A glutamate sits on a loop near the start of our target, a UxaA family hydrolase from Variovorax, placing a negative charge beside a patch of aromatic and proline rings. We follow a nanobody against this surface as its side chains change. Every structure and outcome here is a model's prediction, and none has been measured.

Here is the target: MKRSIRLAAEDNVAIAFEEIVPDDWVECASIALRASSLVPFGHKIALVDIPKGQPVFRYGVPIGFTLSDVPSGAHVHSHNLCTYFLDHQ

And here is the starting nanobody: QVQLQESGGGLVQPGGSLRLSCAASGSSISRYYVGWYRQAPGKQREPVAISARSGITAYAEPVKGRFTISRDNAQNKVYLQMNSLKPEDTAVYYCWLYDPGTHASSWGQGTQVTVSS

Computed backbone of the complex, before any changes:
Amino acid sequence: MKRSIRLAAEDNVAIAFEEIVPDDWVECASIALRASSLVPFGHKIALVDIPKGQPVFRYGVPIGFTLSDVPSGAHVHSHNLCTYFLDHQ
Amino acid sequence: QVQLQESGGGLVQPGGSLRLSCAASGSSISRYYVGWYRQAPGKQREPVAISARSGITAYAEPVKGRFTISRDNAQNKVYLQMNSLKPEDTAVYYCWLYDPGTHASSWGQGTQVTVSS
């Protein structure tokens, strides 16, 4: 099993702790999912289906929104994620 | 089930301001991420602003610095203050709730905002 970590319980992505290739089984806490794309070390993998235009949460923070439908197990990065501008107050 | 009703839309001149309201019923908004989306004619619905349950707020680039989302958990309402309005802000604005536990969204019916001289 390849390793990943969900930084907060409400996150819909996990962070890859090693390079993940398509069809790898990926462990996140007590759940397993099957990767559908290459996910480099330190990058995000979708834990659930994320419809187009929906937010991506990392550590409970809405970091951006998807530019296309993102299936569970897919790489989440600049090709399918547009960043929000956070209020840093 | 949560029901959402937007209000506060209308016709405004460029440079003007509007405040949108969204009244929620059926559940407390304190459990949700809340936000606003908009859809201009002939375009797909696009995100505008989101408020996390923690109070962190986030904005799409075209509205950064001009729009402010807020929530009132006690009154079960979500607001969007829109300042320095431009013709390109013309759209139907939708209130949105997101349950992070179920990954489900709830949508309002929309309110029209028109920015025109």

Numbering runs sequentially along each chain, with no antibody scheme, so our glutamate is target E10. Each candidate is made from the best design so far, the parent sequence.

We begin in CDR1 with Y33->W. The tyrosine lies against target E10 and F57, hydrogen bonding to E10 and the G60 backbone. The calculation disfavors this candidate. Tryptophan keeps the bond to E10 and spreads onto target V61 and P62, but loses the G60 bond, which the extra surface apparently cannot replace.

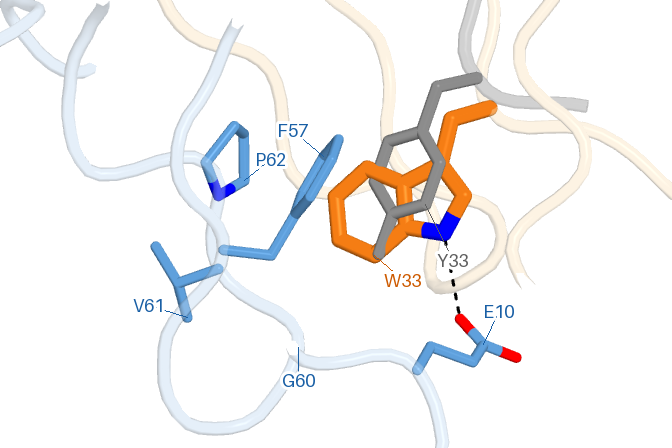
Y33->W, with the old side chain gray, the new one orange, and target E10, F57, G60, V61 and P62 blue. The close-ups each come from a single predicted structure, whose polar contacts are dashed; some don't hold up in repeat predictions, and the text doesn't count them.

Next, Y33->I replaces that same tyrosine, while I56->F changes a CDR2 residue that grazes target V61 and L86. The pair is far inferior by the score. The model cannot place this binder reliably, so we have no new contacts to read.

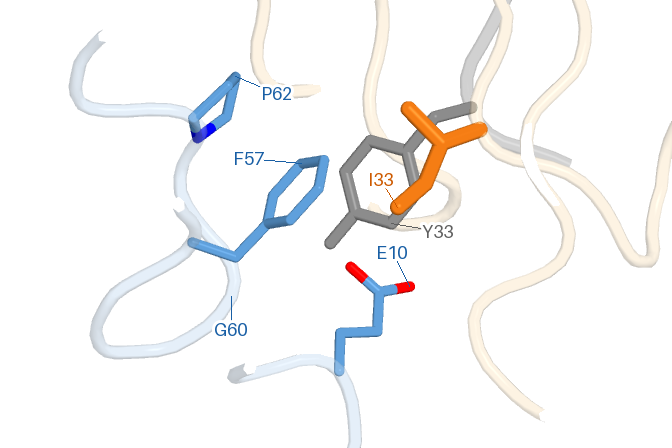
Y33->I beside target E10, F57, G60 and P62.

Now Y33->F removes just the hydroxyl, and Y59->V alters a CDR2 residue whose backbone pairs with target F85. This candidate is disfavored. Valine preserves the pairing, and phenylalanine still touches target E10 and F57. The missing hydroxyl bonds are a plausible cause, though valine may contribute.

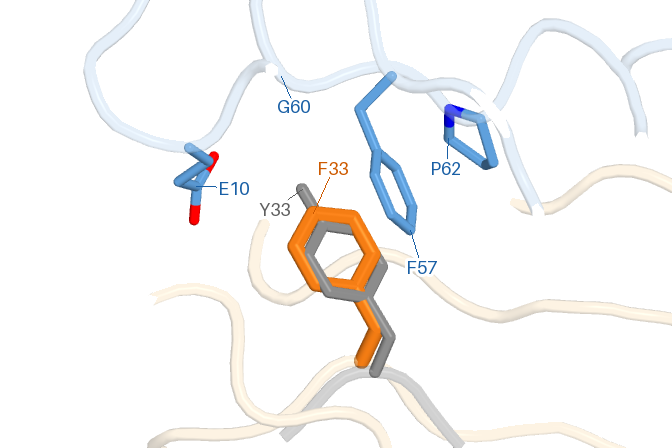
Y33->F beside target E10, F57, G60 and P62.

Consider I56->S, T57->P, A58->R and H103->F together. Beside the lightly engaged I56, binder T57 pairs its backbone with target D87, and A58 rests on target Y84 and L86. In CDR3, H103 meets target N12 and V48. The calculation strongly disfavors the set, and no dependable complex emerges. Proline lacks an amide hydrogen and could upset the backbone pairing, but it is only one suspect.

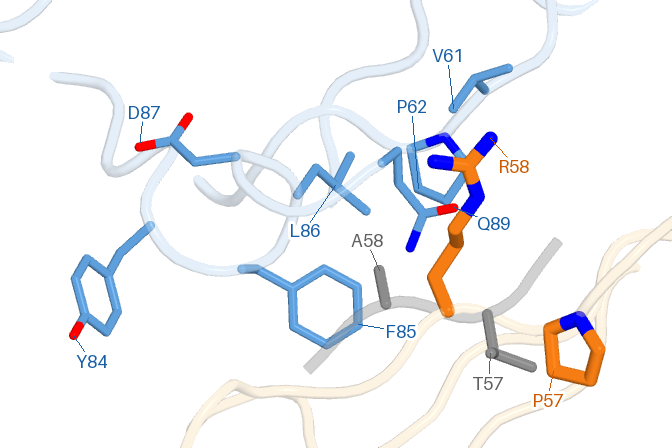
A58->R and T57->P near target P62, Y84, L86 and D87.

I56->T and H103->I revisit the light touch on target V61 and L86 and the contact with target N12 and V48. By the score, the result is much inferior. Its placement is uncertain, and we cannot separate the two effects.

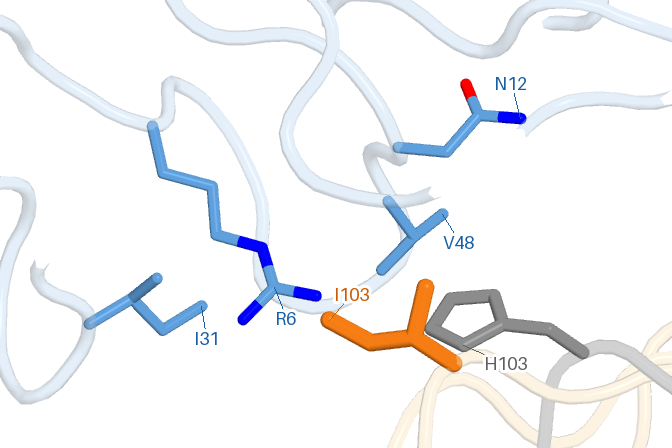
H103->I among target R6, N12, I31 and V48.

Another candidate spans all three binding loops with Y33->G, A52->Q, Y98->E and P100->V. In the parent sequence, Y33 and P100 touch target E10, A52 touches target P62, and both tyrosines meet target F57. It is heavily disfavored, with no trustworthy geometry. Stripping two rings from around F57 may be part of the cost.

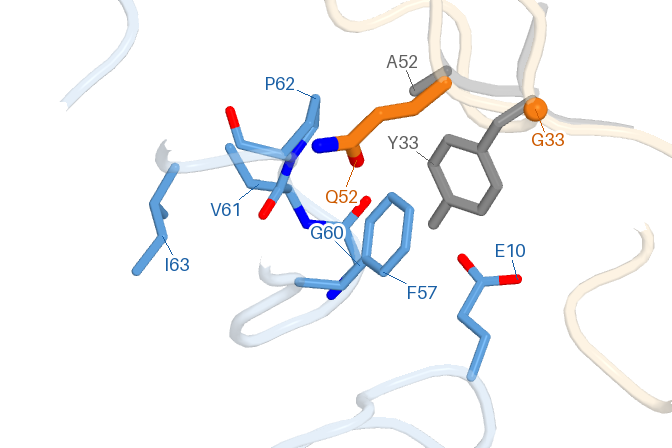
A52->Q and Y33->G, overlaid on the parent's pose, near target E10, F57, G60 and P62.

Within CDR2, R53->K changes the arginine that forms a salt bridge with target E10, and A58->P changes the alanine on target Y84 and L86. This pair proves far inferior by the score and has no settled pose. Lysine keeps the charge with less reach, while proline may distort the stretch that pairs with the target's backbone. Either could matter.

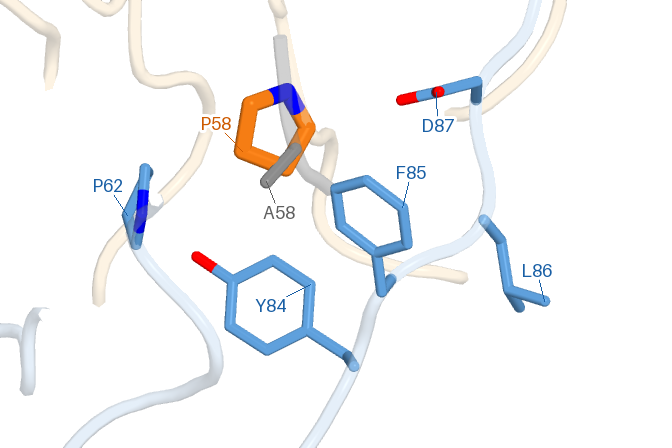
A58->P near target P62, Y84, F85, L86 and D87.

T57->S removes a methyl group from the residue paired with the backbone of target D87. The calculation favors it, and it becomes the parent sequence. The backbone bond stays, and binder A58 loses touch with target L86, so the contacts do not explain the gain.

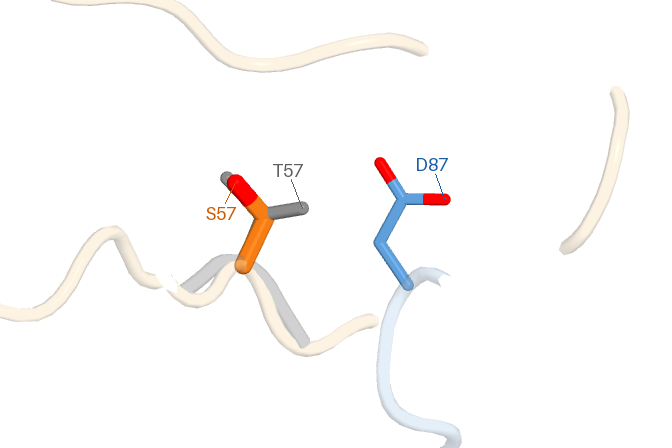
T57->S opposite target D87.

Now we combine I50->L, S57->R, Y59->F and P100->W. The isoleucine sits on target P55, F57, P62 and Y84. The serine and tyrosine pair with the target backbone at D87 and F85, and the proline touches target E10. This candidate is superior by the score, and all four substitutions carry forward. Arginine adds a salt bridge to target D87 and contact with Q89, tryptophan covers target A9 and E10, and leucine gives up target F57. Charge pairing and broader loop coverage plausibly help, though this comparison isolates neither.

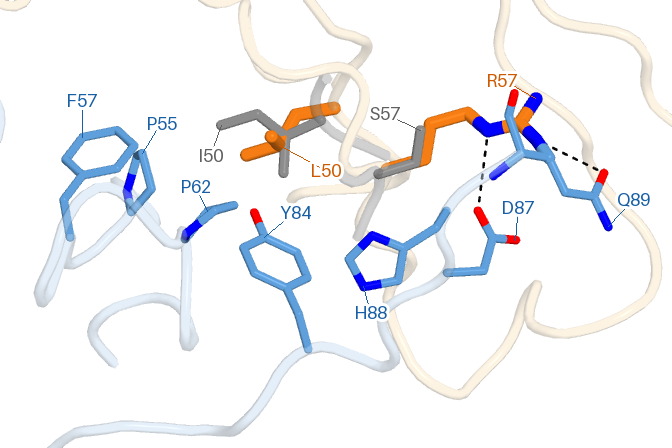
S57->R and I50->L with target P55, F57, P62, Y84, D87 and Q89.

Then come Y33->T, I56->E, F59->T and Y98->F. Both tyrosines touch target F57, with Y33 also bonding to target E10 and G60. Binder I56 now lies against target V61, P62, L86 and H88, and binder F59 pairs with target F85. The calculation disfavors this by a wide margin and leaves the pose unresolved. Losing Y33's bonds, or putting charge against a largely nonpolar patch, could be responsible.

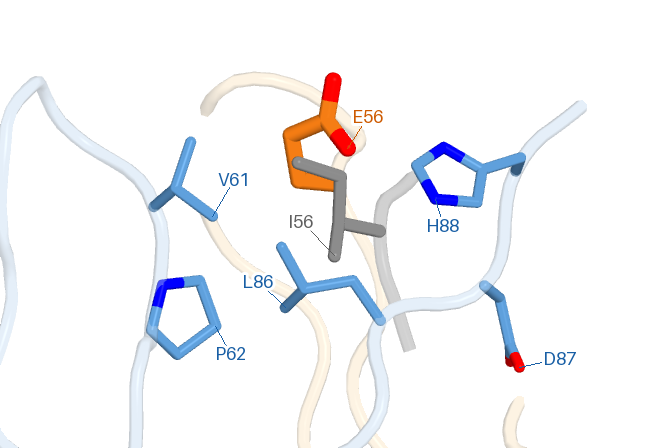
I56->E among target V61, P62, L86, D87 and H88.

F59->Y alone restores a hydroxyl to the residue paired with target F85. The score is essentially unchanged, and the parent sequence keeps phenylalanine. The same backbone bond forms, which probably explains why either ring serves.

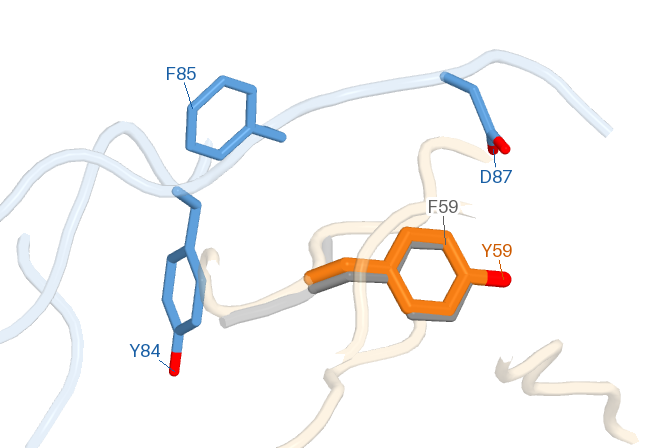
F59->Y beside target Y84, F85 and D87.

What if F59->Y comes with R57->T, replacing the arginine that reaches target D87 and Q89? That candidate is strongly disfavored. Threonine keeps the backbone pairing but loses the salt bridge and the Q89 contact, and binder Y33 loses its bond to target G60. Since F59->Y alone is neutral, removing the arginine is the likely cause.

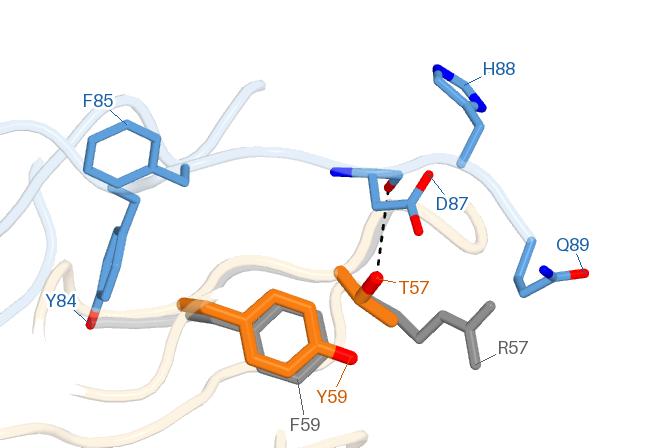
R57->T and F59->Y along target Y84, F85, D87, H88 and Q89.

R53->T changes the binder's salt bridge partner for target E10. By the score, it is far inferior. Threonine scarcely reaches the glutamate, suggesting that this position needs a side chain long enough to engage it.

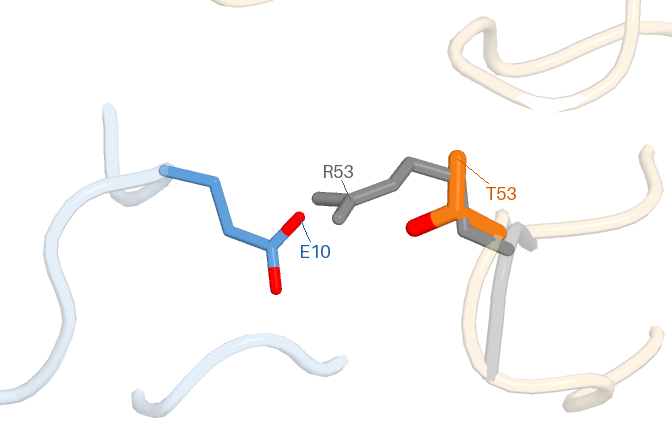
R53->T facing target E10.

A58->K and F59->Y alter neighbors that meet target Y84 and F85, respectively. The calculation sharply disfavors them and finds no reliable arrangement. With F59->Y tolerated alone, we suspect that a long, charged lysine fits poorly in alanine's place.

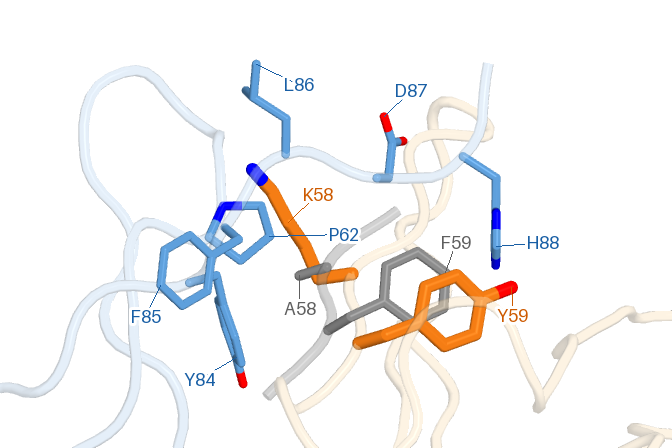
A58->K and F59->Y near target P62, Y84, F85 and L86.

L50->I changes the residue on target P55, P62 and Y84, while R53->H replaces the arginine bridging to target E10. The pair is favored by the calculation and gives us a new parent sequence. Isoleucine keeps leucine's partners. Histidine lies against E10 and hydrogen bonds to it, as binder Y33 gives up its own bond there. A salt bridge to E10 thus seems dispensable if close polar contact remains, although neither substitution can take sole credit.

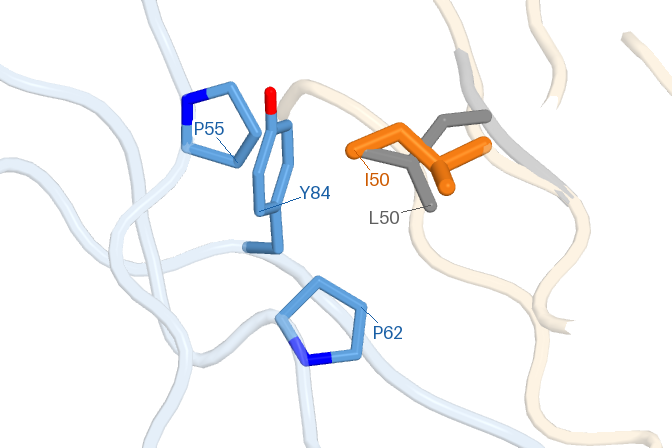
L50->I against target P55, P62 and Y84.

Take R57->K with H103->M. The arginine has a salt bridge to target D87 and now a hydrogen bond to Q89, and the histidine touches target V48. This candidate is much inferior by the score. Methionine still meets V48, but lysine retains only the backbone bond, and binder G55 loses its backbone bond to target Q89. Positive charge alone may not replace arginine's branched bonding group, though methionine could share the blame.

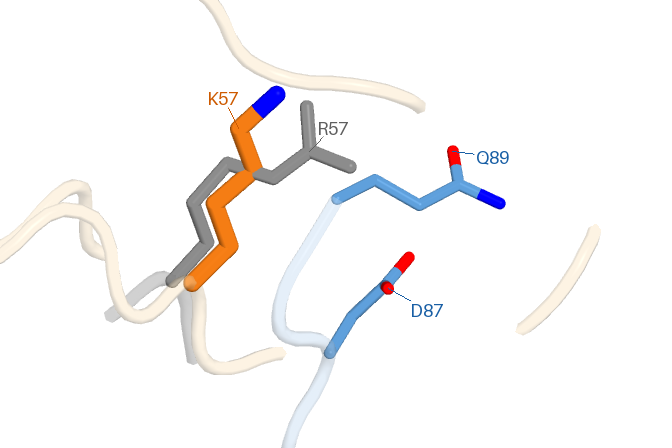
R57->K beside target D87 and Q89.

A58->F puts a ring where alanine meets target P62 and Y84. The calculation strongly disfavors it. Phenylalanine adds target V61 and L86 to its partners, but binder Y33 and H53 stop resting on target E10, and the bond from binder G55 to target Q89 disappears. The bulk seems to gain local contact by unseating other parts of the interface.

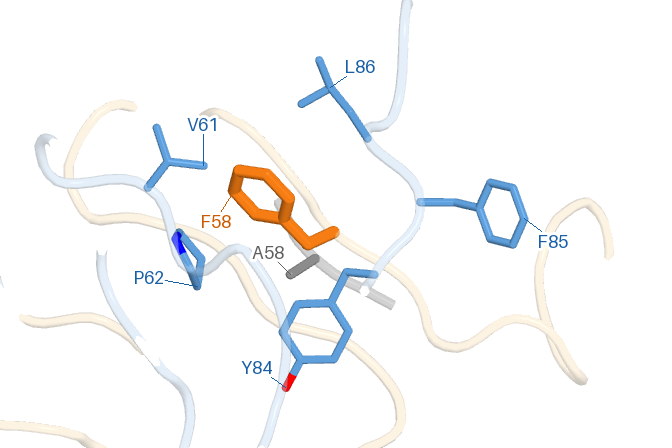
A58->F among target V61, P62, Y84, F85 and L86.

The best design overall is therefore the parent sequence established by L50->I and R53->H. It is far superior to the start by the score, and its interface is predicted with confidence. Its net substitutions are R53->H, T57->R, Y59->F and P100->W.

Here is its sequence: QVQLQESGGGLVQPGGSLRLSCAASGSSISRYYVGWYRQAPGKQREPVAISAHSGIRAFAEPVKGRFTISRDNAQNKVYLQMNSLKPEDTAVYYCWLYDWGTHASSWGQGTQVTVSS

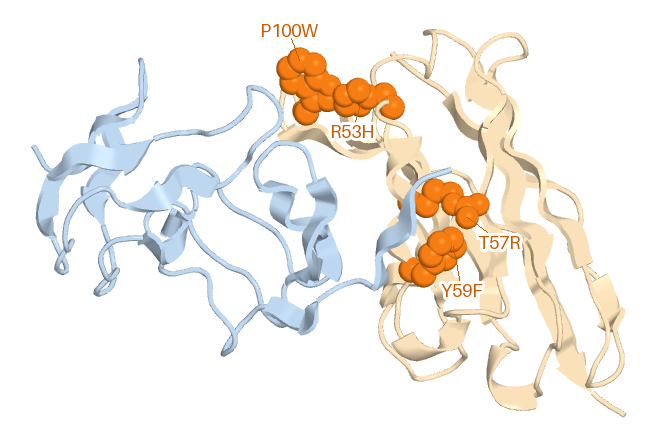
The final complex, with the target pale blue, the binder pale orange, and side chains that differ from the start as orange spheres.

So what does this target want? The predictions favor a CDR2 whose backbone at positions 55, 57 and 59 pairs with target Q89, D87 and F85. Along that stretch, they favor arginine at 57 to engage D87 and Q89, a small alanine at 58, and either phenylalanine or tyrosine at 59.

Around target E10, they favor tyrosine at binder position 33, which also bonds to the target's G60 backbone, and histidine or arginine at binder position 53. Binder W100 covers the same loop, though its benefit is never isolated. Isoleucine or leucine at binder position 50 meets target P55, P62 and Y84, while binder W96 and Y98 rest on target P55 and F57.

The predictions argue against replacing binder Y33, shortening 53 or 57 to threonine, or enlarging 58. Proline at 57 or 58 and changes to binder I56 or H103 also call for caution, though they appear only in combinations. Above all, the predictions favor added contact when it leaves the backbone pairing and the hold on target E10 in place.